Interviewer: The surface this binder covers mixes exposed hydrophobic side chains, a glycine-rich stretch and acidic loops. It belongs to an Actinomycetes protein, Activator of Hsp90 ATPase homologue 1/2-like C-terminal domain-containing protein.

The target sequence is: MEFTYTTRIATTPAQLWAALTEPEFTRRYWFGVGMQSDWRVGSPVKWQNMPEEEFQDLGQVVLAADPPRLLSYSWHLLQPAHAQLFGWTDEEFAKYAKEPRTKVTFELEPDGDGKVRLTVTHDGFEPGSVMYRAISGQLEGSGGWPGLMNNLKALLETGTVLATVPSAAHTARGDE

The starting 64-residue minibinder is: LTKRQQRAKNFVMVQADRFLELTGRGNKLTDEEWAMFQNLAHYLLPSEEAEEVYEAIVKEVRSQ

Computed backbone of the complex, before any changes:
Amino acid sequence: MEFTYTTRIATTPAQLWAALTEPEFTRRYWFGVGMQSDWRVGSPVKWQNMPEEEFQDLGQVVLAADPPRLLSYSWHLLQPAHAQLFGWTDEEFAKYAKEPRTKVTFELEPDGDGKVRLTVTHDGFEPGSVMYRAISGQLEGSGGWPGLMNNLKALLETGTVLATVPSAAHTARGDE
Amino acid sequence: LTKRQQRAKNFVMVQADRFLELTGRGNKLTDEEWAMFQNLAHYLLPSEEAEEVYEAIVKEVRSQ
């Protein structure tokens, strides 16, 4: 079972690749998340939930890397933080943490007019997967890939992840 | 707040508190860090609900 999301972004393939692979970029649209890898097939992809935390080996590996066109790596299993976010019991979490490891693939295709078509494919799900519902945006309390890719698009096109209303300027103006 | 708003608020508060602990900055976040947590609330919740949660987060963090 798979989930696919496609968007067009006003950017270059090289800039989009950097935004997918460099922790300084990912943290800006991915809520502080960083990934550390040399991005060679078979190498680990280590996960950082927040700046200043250590990068953790969650068992993720690079599956394909053809910059700036194709990036694929295995996904993490569900973590305790997800149980807290979604309100799962310990029994539910123990069950969901046994779901098979999935993978994500990013395809970057120049699409004319200074745009790149980004396709995100996430696959390896069993029927009824909670991870599928989370990454597809169908689980309450998760924007999934659609929400995350909209942040990425906004960042690359406008310089901010909230293109529509709340901004750093709103925060700075003083609900202090 | 609704139950889903409270879970989202708690999740964001855990992230914000952990970040402040790691950086040693007490209760001060930069404008970019505030924007990141606001964006996280909008990722977790519909817009109007997200703004209510964000305002509660700002108030709570600033009172620490």
């Amino acid at each position: 079972m798979e989930f696919t999301y496609t968007t067009r972004i006003a950017t270059t393939p090289a800039q989009l690749w950097a935004a997918l692979t460099e922790p300084e970029f990912t943290r800006r649209y991915w809520f502080g998340v960083g990934m550390q890898s040399d991005w060679r097939v078979g190498s680990p992809v280590k996960w950082q939930n927040m700046p200043e935390e250590e990068f953790q080996d969650l068992g993720q590996v690079v599956l394909a890397a053809d910059p700036p066109r194709l990036l694929s790596y295995s996904w993490h299993l569900l973590q305790p933080a997800h149980a807290q976010l979604f309100g799962w019991t310990d029994e539910e979490f123990a069950k969901y943490a046994k779901e098979p490891r999935t993978k994500v693939t990013f395809e970057l295709e120049p699409d004319g007019d200074g745009k790149v078509r980004l396709t995100v494919t996430h696959d390896g799900f069993e029927p009824g997967s909670v991870m599928y519902r989370a990454i597809s945006g169908q689980l309450e309390g998760s924007g999934g890939w659609p929400g995350l890719m909209n942040n990425l698009k906004a960042l690359l096109e406008t310089g901010t992840v909230l293109a529509t209303v709340p901004s750093a300027a709103h925060t700075a103006r003083g609900d202090e | 707040l609704t139950k889903r708003q409270q879970r989202a608020k708690n999740f964001v508060m855990v992230q914000a508190d952990r970040f402040l602990e790691l950086t040693g900055r007490g209760n001060k976040l930069t404008d970019e860090e505030w924007a990141m947590f606001q964006n996280l609330a909008h990722y977790l919740l519909p817009s109007e609900e997200a703004e209510e949660v964000y305002e509660a987060i700002v108030k709570e963090v600033r009172s620490q």

How are replacements judged?

Designer: Each trial is compared with the template, the best design so far. All structures and outcomes come from computation, not experiment.

Interviewer: In binder helix 1, Phe11 rests against target Leu85. What does Phe11Ser do?

Designer: It ranks worse, and no reliable binding pose emerges. Serine is probably too small and polar to cover that leucine.

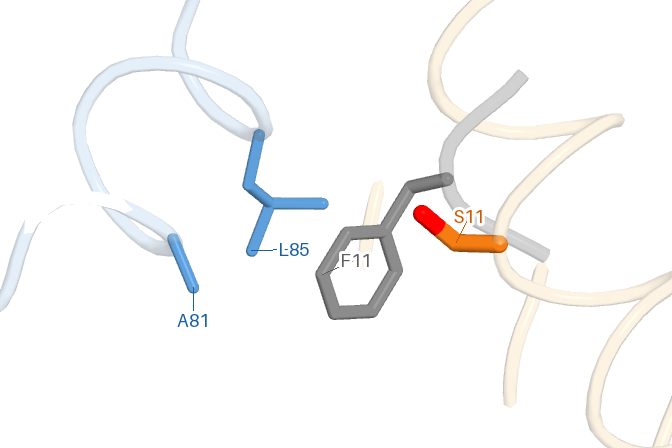
Phe11Ser near target Ala81 and Leu85, with the old side chain gray, the new one orange and target residues blue. Throughout, dashed lines are the polar contacts of just the one model drawn; a bond that most other predictions lack is treated as absent in the text.

Interviewer: And Asp31Ala+Tyr43Met, in helix 2? Asp31 has no stable partner, while Tyr43 lies against target Phe31, Gly143, Gly144, Gly147 and Leu148, hydrogen bonding to the Gly143 and Gly144 backbones.

Designer: That is a large predicted loss, with no dependable pose. Removing the ring is the likelier cause, though the replacements aren't separated.

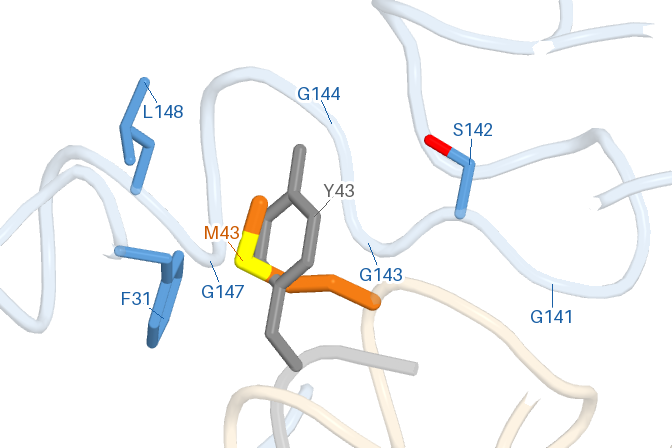
Tyr43Met beside target Phe31, Gly143, Gly144 and Leu148.

Interviewer: Gln15, in helix 1, touches target Met50. What about Gln15Arg?

Designer: It is predicted to bind more tightly and becomes the template. The pose shifts, and arginine keeps Met50 while hydrogen bonding to the backbones of target Phe31 and Asn49. Its longer reach probably helps.

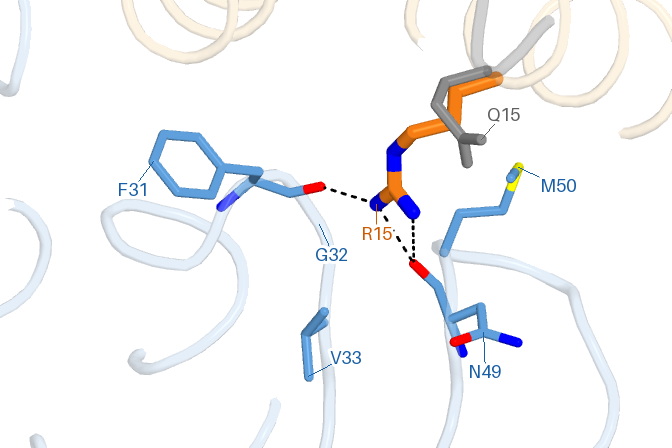
Gln15Arg with target Phe31, Asn49 and Met50.

Interviewer: How does Arg7Asp+Leu40Met fare? In helix 1, Arg7 lies along target Leu85, Phe86 and Gly87, hydrogen bonding to Leu85's backbone. In helix 2, Leu40 meets target Phe31.

Designer: It ranks far lower. Methionine retains Phe31, but aspartate only grazes target Gln84 and Gly87, suggesting that the short, acidic residue is the main problem.

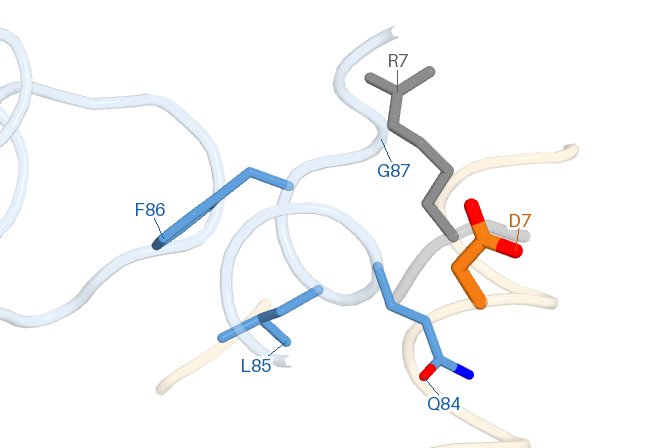
Arg7Asp beside target Gln84 through Gly87.

Interviewer: Arg7Lys+Glu32Lys keeps position 7 positive and alters a helix 2 glutamate that brushes target Arg28. What happens?

Designer: The pair is computed to be unfavorable. Lys7 hardly reaches target Leu85 and Phe86, and Lys32 finds no lasting partner. Charge alone seems insufficient at position 7, although either replacement could contribute.

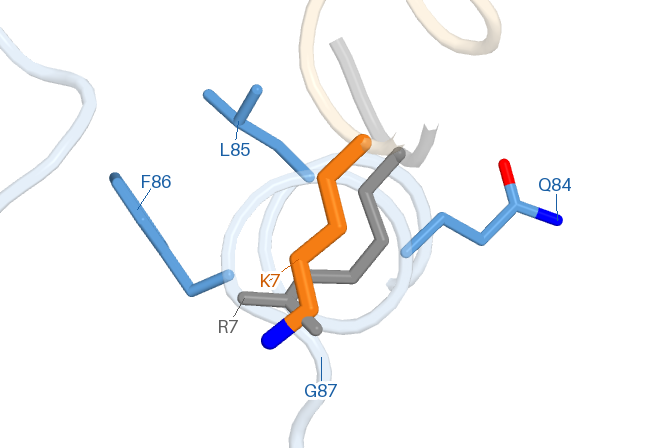
Arg7Lys near target Leu85 and Phe86.

Interviewer: Gln38, in helix 2, just skims target Val165. And Gln38Arg?

Designer: The ranking is about the same, so the template stays. Arginine settles against target Ala163 with no evident benefit.

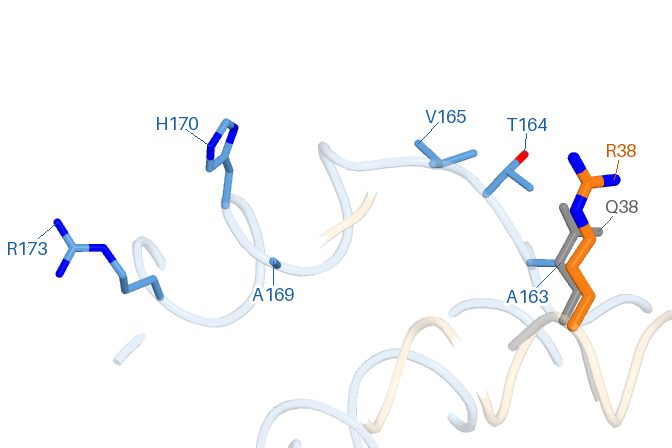
Gln38Arg with target Ala163, Thr164 and Val165.

Interviewer: What of Phe11Ser+Tyr43Leu, replacing the rings on target Leu85 and the glycine-rich stretch?

Designer: It ranks far worse, without a trustworthy pose. The drop exceeds that of Phe11Ser alone, on an earlier template, so leucine probably substitutes poorly for tyrosine.

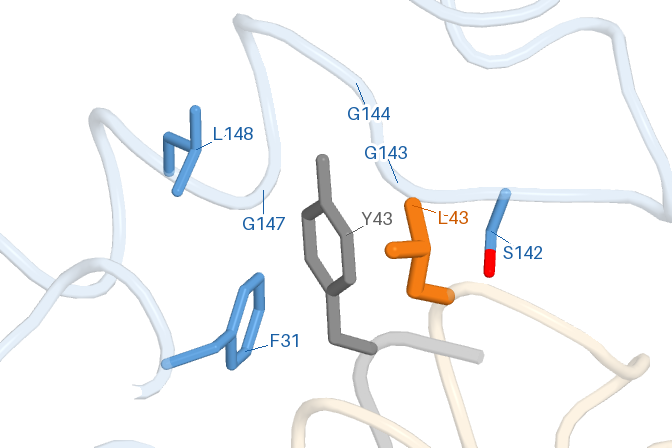
Tyr43Leu near target Phe31, Gly143, Gly144 and Leu148.

Interviewer: Take Leu40Phe+Tyr54Trp. Leu40 contacts target Phe31, and Tyr54, in helix 3, has no consistent target contact.

Designer: This variant is predicted to bind more weakly. Phe40 still meets Phe31, Trp54 stays unengaged, and binder Arg7 loses its packing against target Leu85. Extra bulk at either site may disturb the fit.

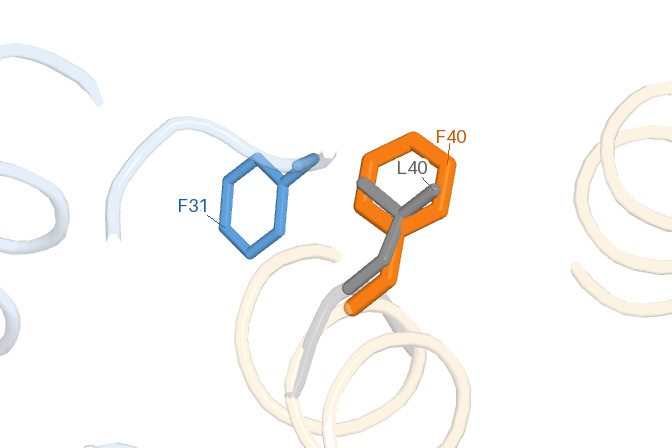
Leu40Phe beside target Phe31.

Interviewer: Ala35, in helix 2, touches target Leu162. Does Ala35Phe matter?

Designer: It ranks about level and isn't kept. The ring meets the same leucine, so added size apparently offers little.

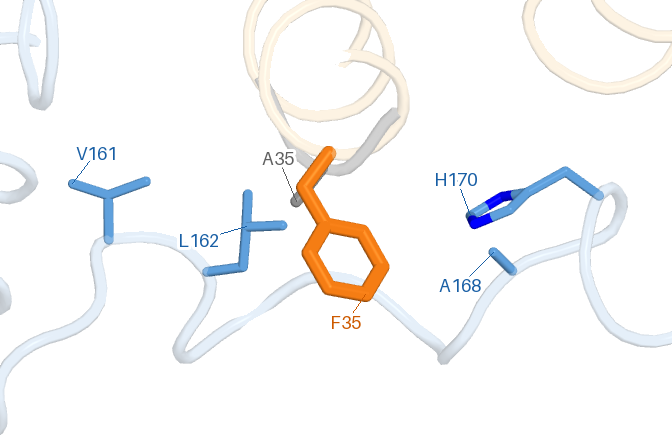
Ala35Phe with target Val161 and Leu162.

Interviewer: Phe19, in helix 1, sits against target Met50 and Pro51. What about Phe19Leu?

Designer: That is a predicted gain, and the new template. Leucine keeps both partners. Binder Phe37 now reaches Met50 as binder Arg18 leaves it, and binder Arg7 adds a backbone hydrogen bond to target Gln84. A smaller side chain may let the helices settle better.

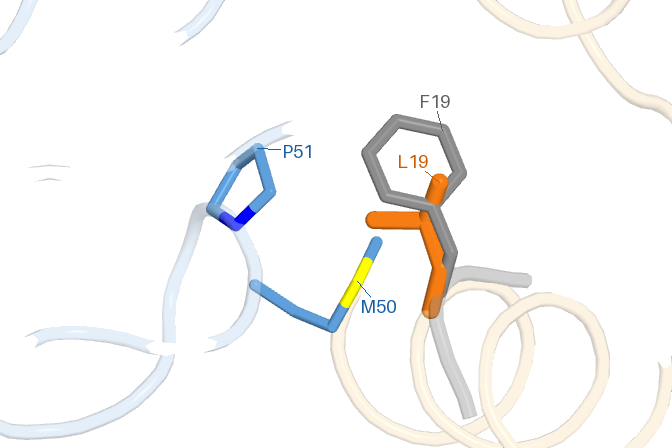
Phe19Leu beside target Met50 and Pro51.

Interviewer: Binder Gln38 now contacts target Val165 and hydrogen bonds to the backbone of target Ala169. And Gln38Met?

Designer: It ranks lower. Methionine touches target Ser167 instead, and its side chain cannot donate that hydrogen bond, which may explain the loss.

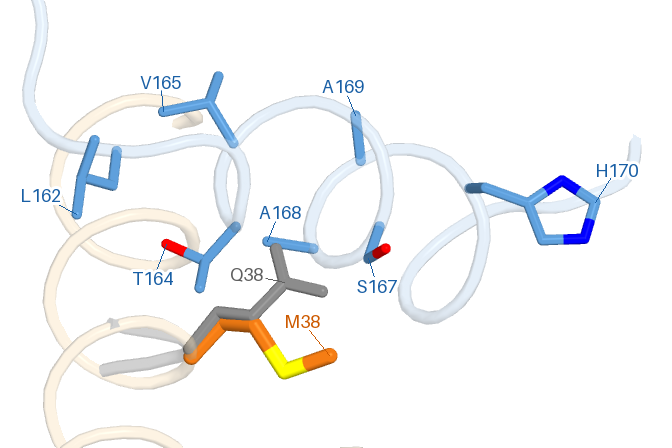
Gln38Met with target Val165, Ser167 and Ala169.

Interviewer: In helix 2, Trp34 leans on target Arg173 and Met36 on target Phe31. How does Trp34Tyr+Met36Arg do?

Designer: It is computed to be roughly neutral, leaving the template unchanged. Arg36 keeps Phe31, adds target Gly32 and Pro51, and forms a salt bridge with target Glu52. However, Tyr34 disengages, and binder Leu19 and Phe37 lose target Met50, so the effects may cancel.

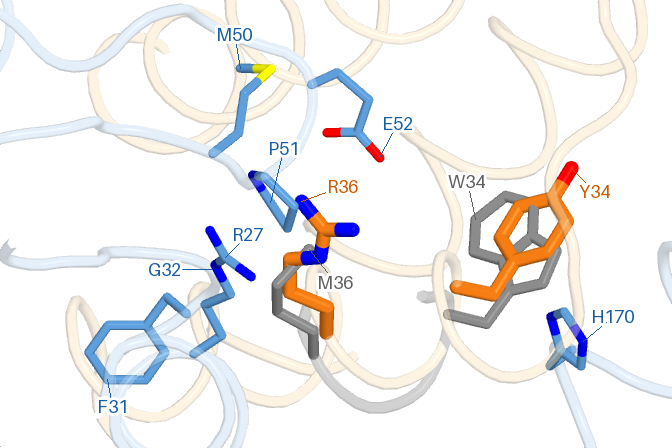
Trp34Tyr+Met36Arg with target Phe31, Gly32, Pro51 and Glu52.

Interviewer: Consider Tyr43Met+Arg62Glu. Tyr43 covers the glycine-rich stretch, and Arg62, in helix 3, hydrogen bonds to the backbone of target Arg173.

Designer: Weaker binding is predicted. The pose shifts, and methionine keeps tyrosine's packing partners but lacks the hydrogen bond to target Gly144. Glu62 makes no stable contact. Either missing bond could be responsible.

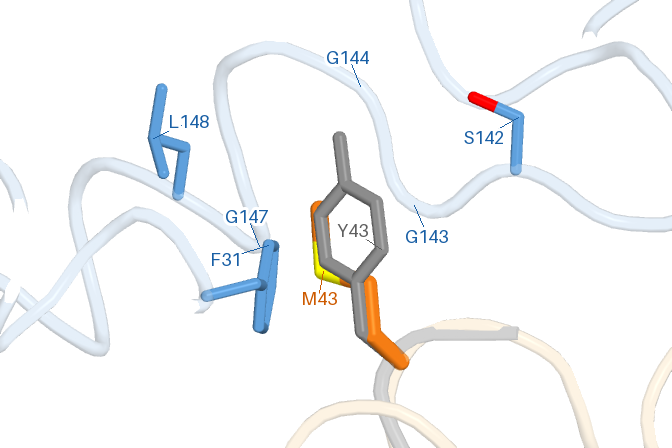
Tyr43Met among target Phe31, Gly143, Gly144 and Gly147.

Interviewer: What about Lys3Pro+Ala8Val, in helix 1? Lys3 has no regular partner, and Ala8 only grazes target Leu85.

Designer: The pair ranks higher and is carried forward. Neither position gains contacts, but binder Arg7 forms a salt bridge with target Glu140. The start of the helix may be subtly repositioned, though neither replacement can be credited alone.

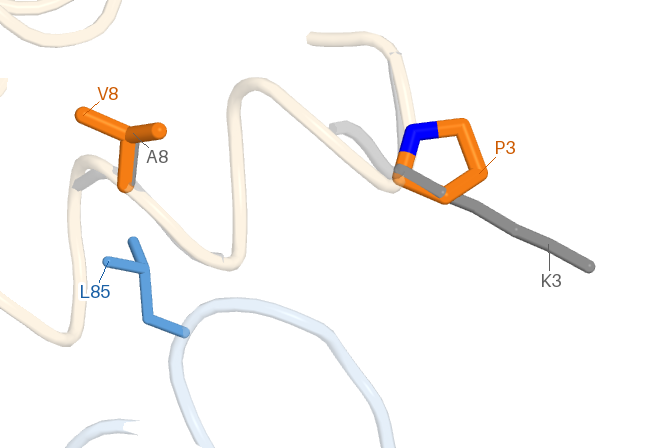
Lys3Pro+Ala8Val with target Leu85.

Interviewer: So binder Arg7 now engages target Gln84 through Gly87, plus Glu140. What does Arg7Met do?

Designer: It is computed to be unfavorable. Methionine touches just Gly87, without the salt bridge or hydrogen bonds. A long side chain apparently isn't enough without arginine's charged tip.

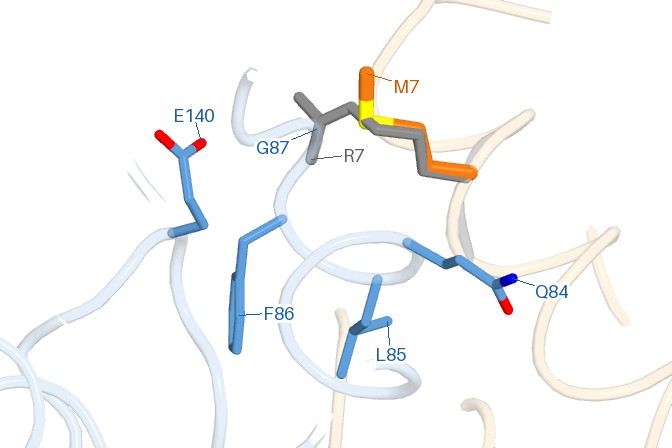
Arg7Met near target Leu85, Gly87 and Glu140.

Interviewer: Asn39, in helix 2, contacts target Phe31 and Ala163 and hydrogen bonds to target Asn151. And Asn39Asp?

Designer: The ranking hardly moves, so asparagine stays. Aspartate preserves the Phe31 and Asn151 interactions and trades Ala163 for target Val161 and Thr164. Its similar shape probably lets it do the same job.

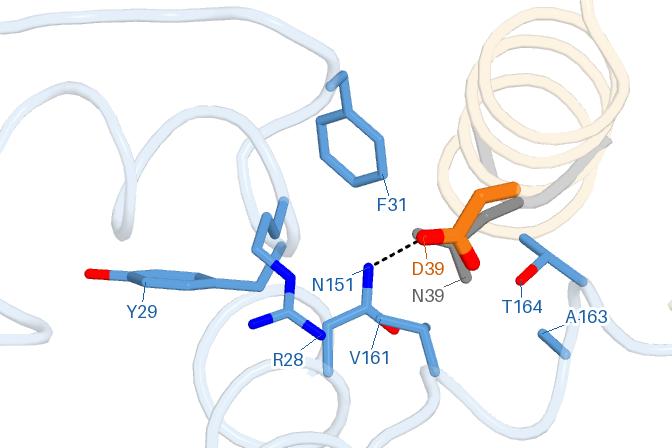
Asn39Asp with target Phe31, Asn151, Val161 and Thr164.

Interviewer: How about Arg4Tyr+Arg7Gln? Arg4, in helix 1, rests on target Glu140 and hydrogen bonds to its backbone, while Arg7 links that glutamate with the target's Leu85 region.

Designer: The predicted loss is large. Tyr4 still touches Glu140 without the hydrogen bond, and Gln7 retains only the bond to Leu85's backbone. Removing both positive charges near an acidic residue is probably costly.

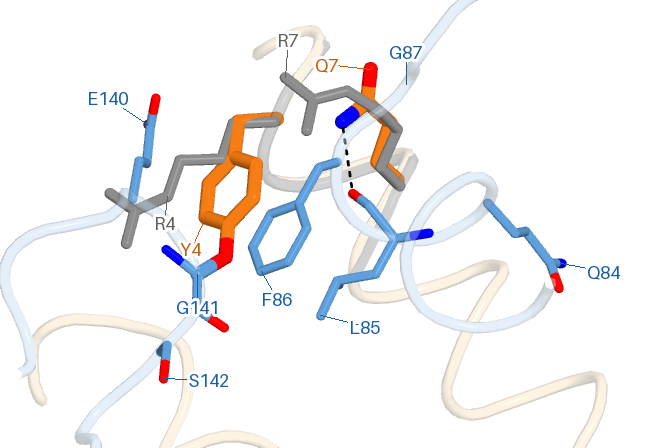
Arg4Tyr+Arg7Gln with target Leu85, Phe86 and Glu140.

Interviewer: Which design is best overall?

Designer: The one carrying Lys3Pro+Ala8Val+Gln15Arg+Phe19Leu. It ranks far better than the start, and its interface is predicted with confidence.

Its sequence is: LTPRQQRVKNFVMVRADRLLELTGRGNKLTDEEWAMFQNLAHYLLPSEEAEEVYEAIVKEVRSQ

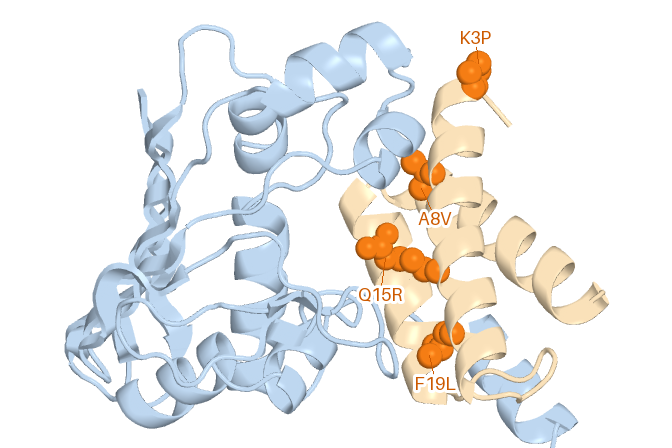
The whole final complex, with the target pale blue, the binder pale orange and side chains that differ from the start as orange spheres.

Interviewer: What does this target want from a binder?

Designer: On binder helix 1, the predictions favor Arg7, joining the backbone around target Leu85 to Glu140, with Arg4 alongside and a large hydrophobic Phe11 over Leu85. Against target Met50 they favor binder Arg15 and Leu19, although Arg15's backbone hydrogen bonds are absent from the final model, leaving its advantage partly unexplained.

On helix 2, they favor Tyr43, whose flat ring and hydroxyl suit the exposed backbone of the glycine-rich stretch. Binder Met36 and Leu40 cover target Phe31, and either asparagine or aspartate at position 39 can hydrogen bond to target Asn151.

They argue against serine at binder position 11 and methionine at 38. Every variant replacing Arg7 or Tyr43 also ranks lower, though most carry another replacement. Extra bulk at 35 or positive charge at 38 brings no predicted gain, so the priority is to preserve the arginine network and the aromatic packing.